Biochemist: A tryptophan lies at the heart of this site on the target, a transposase helix-turn-helix domain-containing protein from Cyanophyceae.

The target sequence is: MKFWRAKQLTSRKFKRLTGVSRRTFQEMVGLVKAHEKKKKKSGRRPKLIIEDKVLMVIQYWREYRTYYHIGLDFGLSESAVCRIVFKIENILNFVKKV

The starting binder, a 90-residue minibinder, is: PPATSEVEVRRLRADGSDGEPVTVTFTANDDGTITLTARDADGRELQRATTRASPAYMAFAVLRLRRKGRLSPRFVERIVDRLEEFVRAQ

Folding the sequences together gives this model.
């Protein structure tokens, strides 16, 4: 489900769909947005807004779906989905320093 | 405050049904991080994750633990809620 549909849900239905509260989702989006601002911009426009990318990755982690099936829902190639999942995982994965 | 807390969930079978019981244990570490450990009924560790006690990092840790440990996705909300309760009690 893309963000424009997800934002129309009640907070209860959003939490049932994603497993996380809308507030927590927005915090995830904020972390990704902050990370993206630190990077050198490419000349290529993104196909998905950051909210869509985070929703896509939540669906990947929560559901037992392939990159291919997710790609069909979002209009992306399997390789594009794989890259987005990897990138978002690296941003959101807290790694404790040893 | 309790040093640990637990929630019982299930494995994910290949057909998508709920499988064997799994215990997810939350442990508060001295540095303020939380460790999540998933164990099967025999006590064997299936997966482990350490996270900061903020909502976004905790939610990601649960999602990753669920997928890496092959836990039933129907329990994600329960694990997140119980983890947030555990952190508030600290």
């Amino acid at each position: 489900m893309k963000f424009w549909r997800a934002k129309q849900l009640t907070s209860r239905k959003f939490k049932r769909l994603t497993g996380v509260s809308r507030r927590t989702f927005q915090e995830m989006v904020g972390l990704v947005k902050a990370h993206e601002k630190k990077k050198k911009k490419s000349g290529r426009r993104p196909k998905l807004i950051i909210e869509d990318k985070v929703l896509m990755v939540i669906q990947y982690w929560r559901e037992y779906r392939t990159y291919y099936h997710i790609g069909l829902d979002f209009g992306l190639s399997e390789s594009a989905v794989c890259r987005i999942v990897f990138k978002i995982e690296n941003i959101l994965n807290f790694v404790k320093k040893v | 405050p309790p040093a640990t807390s637990e929630v019982e969930v299930r494995r994910l079978r290949a057909d998508g049904s709920d499988g064997e019981p799994v215990t997810v244990t939350f442990t508060a570490n001295d540095d303020g991080t939380i460790t999540l450990t998933a164990r099967d009924a025999d006590g064997r560790e299936l997966q482990r994750a350490t996270t900061r006690a903020s909502p976004a990092y905790m939610a990601f840790a649960v999602l990753r633990l669920r997928r890496k440990g092959r836990l039933s996705p129907r329990f994600v909300e329960r694990i997140v809620d119980r983890l947030e309760e555990f952190v508030r009690a600290q």

How do they meet?

Structural biologist: The binder's first helix lies against that tryptophan, W61, and nearby nonpolar target residues, while its second helix reaches target K15 and G19. Every structure and outcome here is a computational prediction, with no assay behind it.

Biochemist: All mutations are in the binder, each round building on the best design so far, the parent sequence. What does L12M do?

Structural biologist: It is predicted to be neutral. On the first strand, methionine rests against target Y64 as leucine does, so either greasy side chain seems adequate.

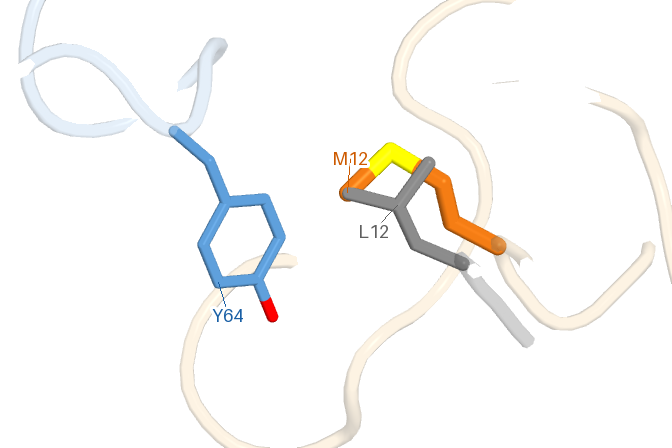
L12M beside target Y64, with the old side chain in gray, the new one in orange and the target in blue. These views use one predicted model apiece and draw its polar contacts as dashes; the text goes by what most predictions agree on, which may be fewer bonds.

Biochemist: And D31E+A56Q+E77D?

Structural biologist: The calculation disfavors it and finds no reliable pose. In the parent, the binder's D31 pairs with target K96, A56 nestles against target E27 and M28, and E77 touches target K15. Glutamine may crowd the alanine's space, but the mutations cannot be separated.

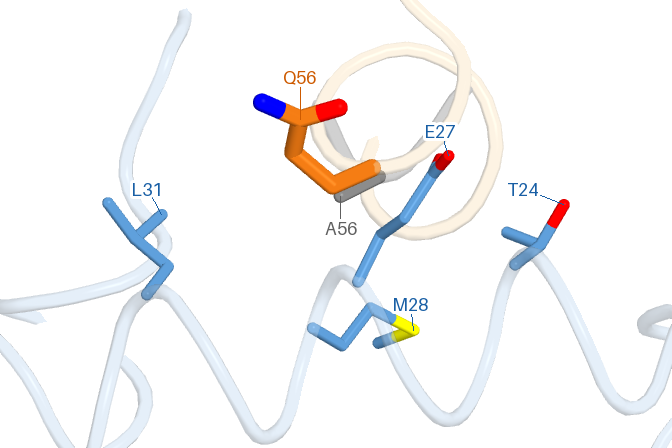
A56Q with target T24, E27, M28 and L31.

Biochemist: What about D31E+R64H?

Structural biologist: The model sees no real change. The loop's salt bridge to target K96 disappears, so it looks dispensable. In the first helix, histidine grazes target E89 where arginine grazes target N93.

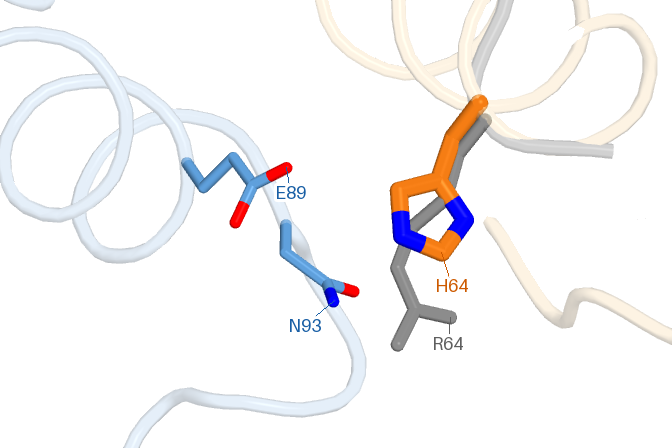
R64H near target E89 and N93.

Biochemist: How does A59S+R67Y fare?

Structural biologist: It is predicted to be neutral. Serine settles against target V20, which alanine only brushes. Tyrosine gives up arginine's hydrogen bond to the backbone of target Y60, but keeps the side-chain bond and the packing on target Y60 and W61, and adds target Y64. The gains may offset the loss.

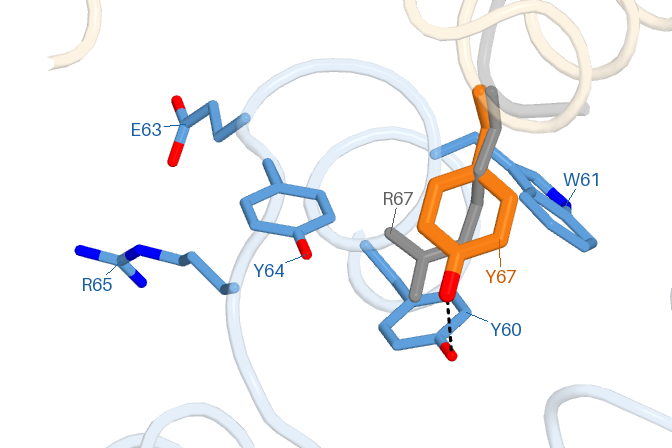
R67Y with target Y60, W61 and Y64.

Biochemist: What happens with F60Y+L63Y+V80F?

Structural biologist: This design is far more likely to bind, by the model, and becomes the parent sequence. The binder's Y63 still lies against target W61 and R62, and adds hydrogen bonds that leucine cannot make, to target R62 and the backbone of T18. In the second helix, F80 covers target G19 and V20, where valine hardly reaches G19. The binder's Y60 keeps most of phenylalanine's contacts, including target W61.

Biochemist: Why would rings suit this surface?

Structural biologist: Glycine leaves room for a neighbor's bulky side chain, and tyrosine can fill space while anchoring its polar tip. Both plausibly help, though no single mutation can take the credit.

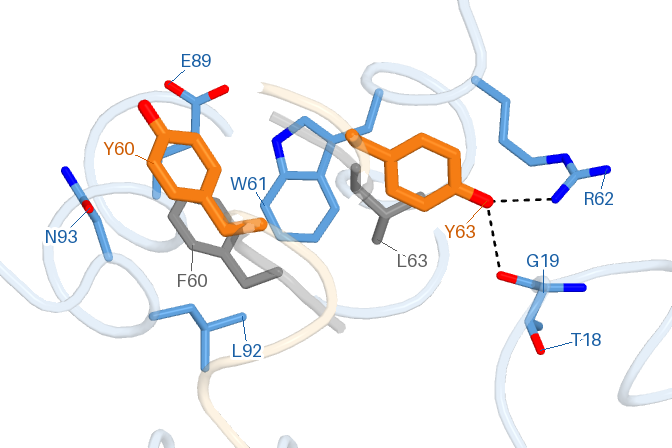
F60Y and L63Y with target T18, W61, R62, E89 and N93.

Biochemist: Then M58F+R67Y+D81L?

Structural biologist: It is strongly disfavored by the calculation. Leucine cannot keep the binder's D81 salt bridge to target K15, and phenylalanine loses methionine's contact with target T24. Tyrosine merely skims target Y60, whereas this parent's arginine touches target E63. Since R67Y is tolerated earlier, I suspect the other mutations, although the background differs.

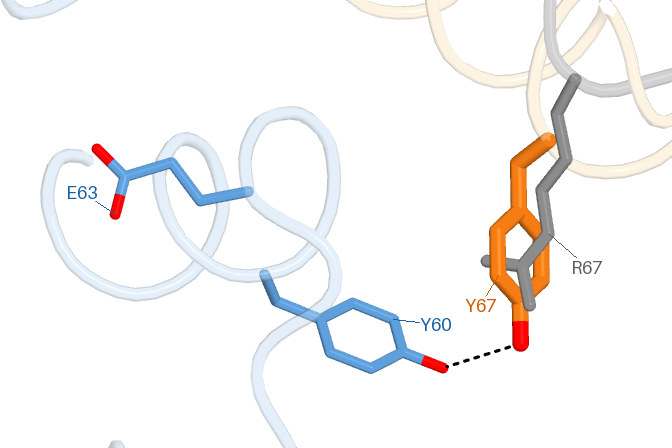
R67Y near target Y60 and E63.

Biochemist: What of P55E+Y63F+R88K?

Structural biologist: The set is predicted to be highly deleterious. Phenylalanine still packs well, but without the hydroxyl, the hydrogen bonds to target T18 and R62 vanish. Lysine drops the binder's R88 hydrogen bond to target T24 and its salt bridge to target E27. Glutamate at 55 gains bonds to target R23 and T24, which apparently cannot compensate.

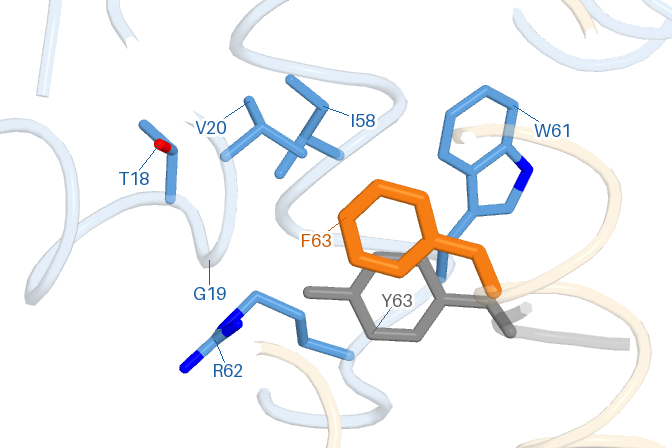
Y63F with target T18, V20, I58, W61 and R62.

Biochemist: And R66L alone?

Structural biologist: The calculation favors it, so it is carried forward. Arginine's salt bridge to target E63 goes, while leucine packs against target Y64 and hydrogen-bonds to it through the backbone. The binder's L12 also regains its contact with that tyrosine. A nonpolar neighbor for the ring may be worth more than a charge pair competing with water.

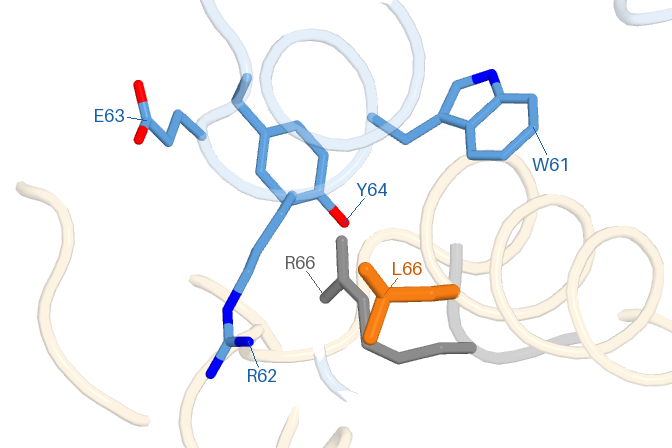
R66L with target E63 and Y64.

Biochemist: What does L12F+R67E give?

Structural biologist: A design less likely to bind, by the model. Phenylalanine keeps leucine's contact with target Y64. In this parent, the binder's R67 hydrogen-bonds to the backbone of target Y60 and W61 and lies against their rings. Glutamate loses all that and puts negative charge near target E89, making it the likelier cause.

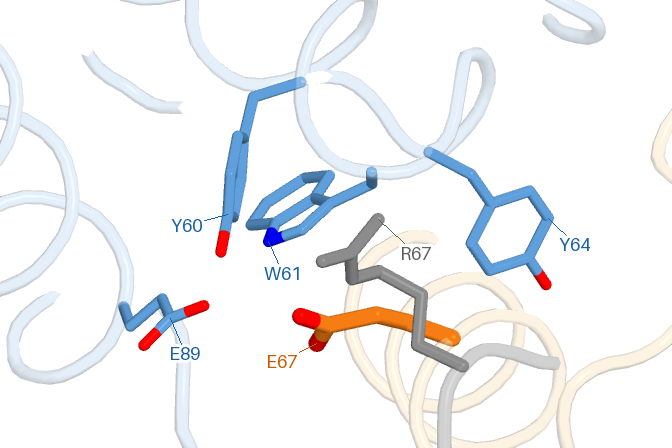
R67E with target Y60, W61, Y64 and E89.

Biochemist: How about A56I+D81T+E84K?

Structural biologist: It is heavily disfavored, and the model cannot place the binder with confidence. Branched isoleucine may not fit against target E27 and M28. Removing both acids near target K15 and introducing a lysine could also turn attraction into repulsion.

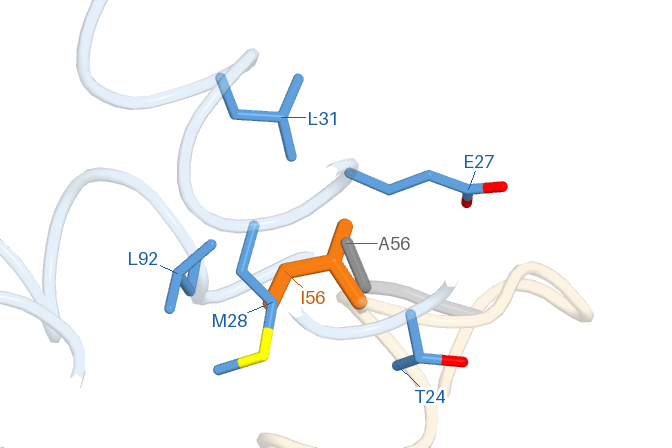
A56I, laid onto the earlier design's pose, with target E27, M28 and L31.

Biochemist: And T33Y+Y57E+V76Q?

Structural biologist: Binding is predicted to be much less likely. The binder's Y57 spreads across target L31, L92, N93, F94 and K97, while glutamate only grazes L92 and F94. A charge probably suits this largely greasy patch poorly. Tyrosine at 33 shifts from target F94 to V95 and K96, and glutamine at 76 adds hydrogen bonds to target G19 and R62, without rescuing the design.

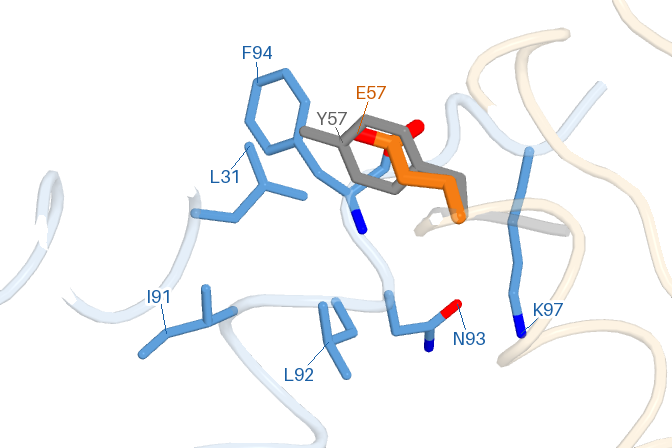
Y57E with target L31, L92, N93 and F94.

Biochemist: What follows from Y63Q+F80L?

Structural biologist: The pair is predicted to be deleterious. Glutamine keeps target W61 but loses I58, R62 and the bond to the T18 backbone. Leucine scarcely reaches target G19 and V20, which phenylalanine covers. Both replacements seem to underfill the space, and polarity alone does not reproduce tyrosine's contacts.

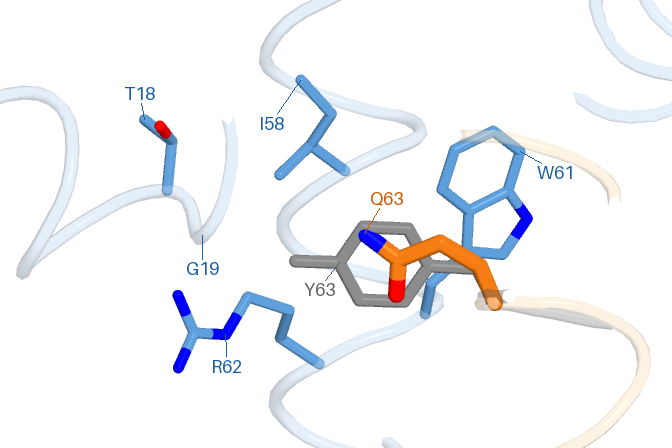
Y63Q with target T18, I58, W61 and R62.

Biochemist: What about A56S+E77R+E84A?

Structural biologist: The calculation strongly disfavors it, and no dependable pose emerges. Serine is small, so crowding is a weak explanation, though its hydroxyl may sit badly by target M28. The binder also loses E77, next to target R16, and E84, near target K15, while gaining an arginine. That plausibly works against this positive patch.

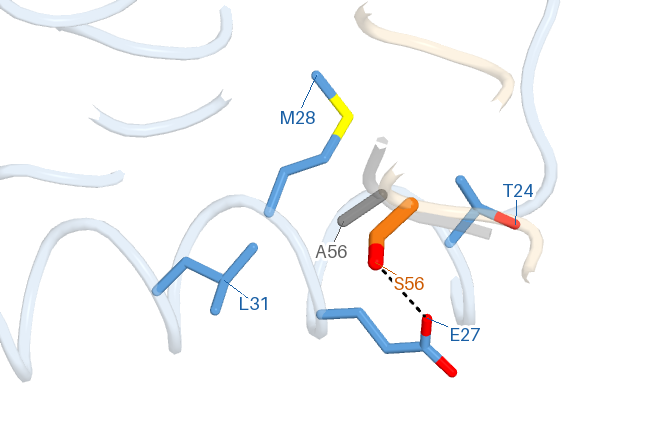
A56S with target T24, E27, M28 and L31.

Biochemist: And Y60K+R67Y+P73W?

Structural biologist: It is far less likely to bind, by the model, with no trustworthy pose. Lysine removes the binder's ring from target W61 and L92, tyrosine displaces arginine's backbone bonds, and tryptophan replaces a compact proline against target R62 and Y64. Any of these could contribute.

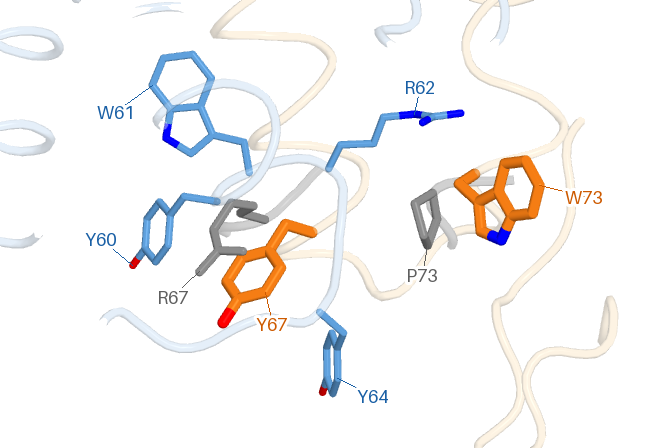
R67Y and P73W with target Y60, W61, R62 and Y64.

Biochemist: How does R52E+R64K do?

Structural biologist: It is predicted to be beneficial and becomes the parent sequence. Lysine hydrogen-bonds to target N93, where arginine has no stable contact. The loop glutamate rests on target F94 just as arginine does, and the binder's D31 pairs with target K96 again. Less positive charge may suit this lysine-rich end of the target, but either mutation could be responsible.

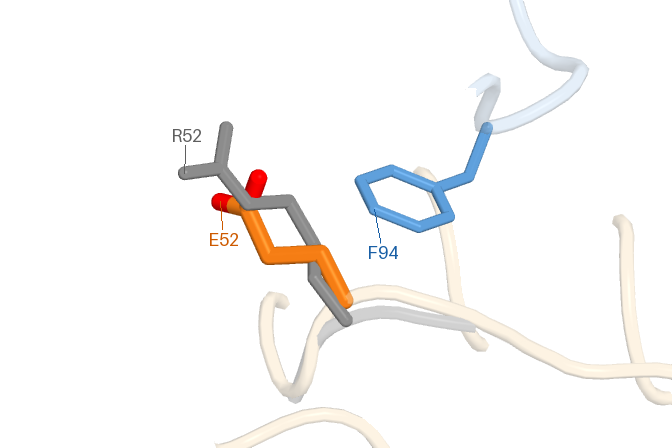
R52E beside target F94.

Biochemist: What does A49R do?

Structural biologist: The calculation disfavors it. On the fourth strand, alanine makes no lasting target contact, and arginine just brushes target N93. Meanwhile the binder's K64 trades its bond to N93 for a salt bridge with target E89, and its A56 loses target L31. The arginine may be disturbing its neighbors.

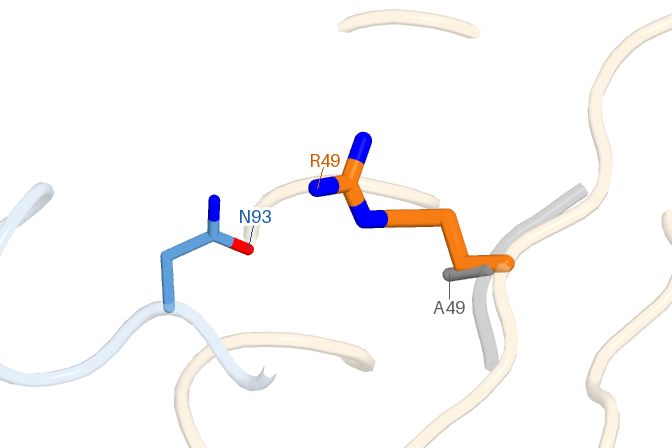
A49R near target N93.

Biochemist: And A53P?

Structural biologist: The prediction is essentially unchanged. Neither residue holds a contact with the target, and the loop seems to accept proline's rigidity.

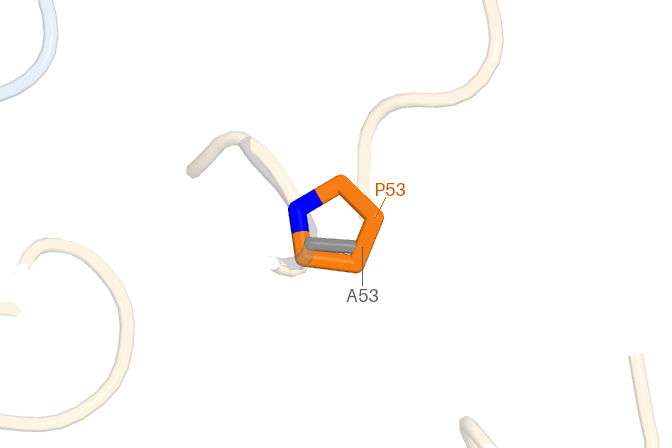
A53P, with no target residue close enough to be drawn.

Biochemist: What about A56N+Y57R?

Structural biologist: It is predicted to be severely deleterious, and the binder's placement becomes uncertain. In the parent, these neighbors together cover target M28, L31, L92 and F94. Polar and charged replacements probably match that surface badly.

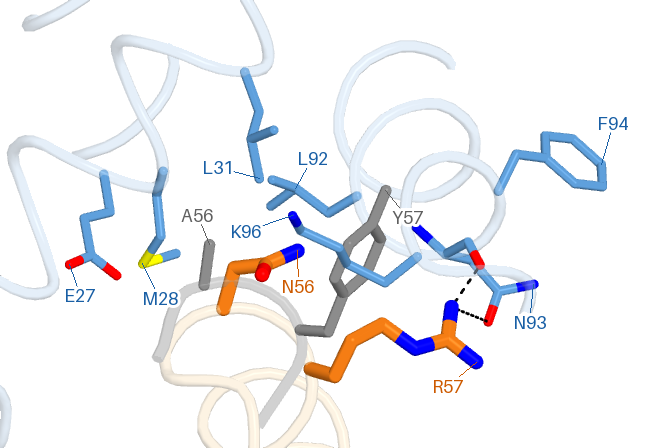
Y57R and A56N with target M28, L31, L92 and F94.

Biochemist: Which design is best overall?

Structural biologist: The one carrying R52E+F60Y+L63Y+R64K+R66L+V80F. By the model it is far more likely to bind than the start, and its interface is predicted with confidence.

Its sequence is: PPATSEVEVRRLRADGSDGEPVTVTFTANDDGTITLTARDADGRELQRATTEASPAYMAYAVYKLLRKGRLSPRFVERIFDRLEEFVRAQ

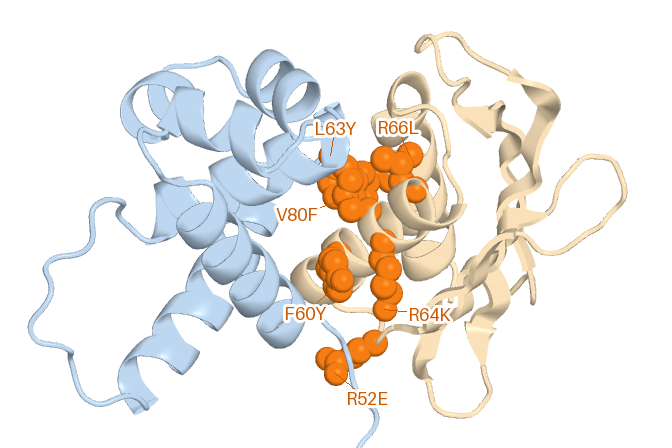
The final complex, with the target in pale blue, the binder in pale orange and side chains that differ from the start as orange spheres.

Biochemist: So what does this target want from a binder?

Structural biologist: The predictions favor an aromatic core, with binder Y57 on target L31, L92 and F94, binder Y60 and Y63 around target W61, and binder F80 over target G19 and V20. At 63 they prefer a ring with a hydroxyl that can reach the backbone of target T18. Around that core, they favor binder L66 against target Y64, binder R67 bonding to the target backbone, and binder K64 reaching target N93, alongside an acid at 52. Acids at binder 77, 81 and 84 suit target K15 and R16.

Biochemist: And what should be avoided?

Structural biologist: The calculation disfavors designs with charged residues at binder 57 or 60, an acid at 67, arginine at 49, smaller side chains at 63 and 80, or fewer acids facing target K15. Alanine is the safest choice at binder 56, since every design replacing it loses its pose. Most of these preferences come from combined mutations, so they are inferences, and only R66L is isolated as a predicted gain.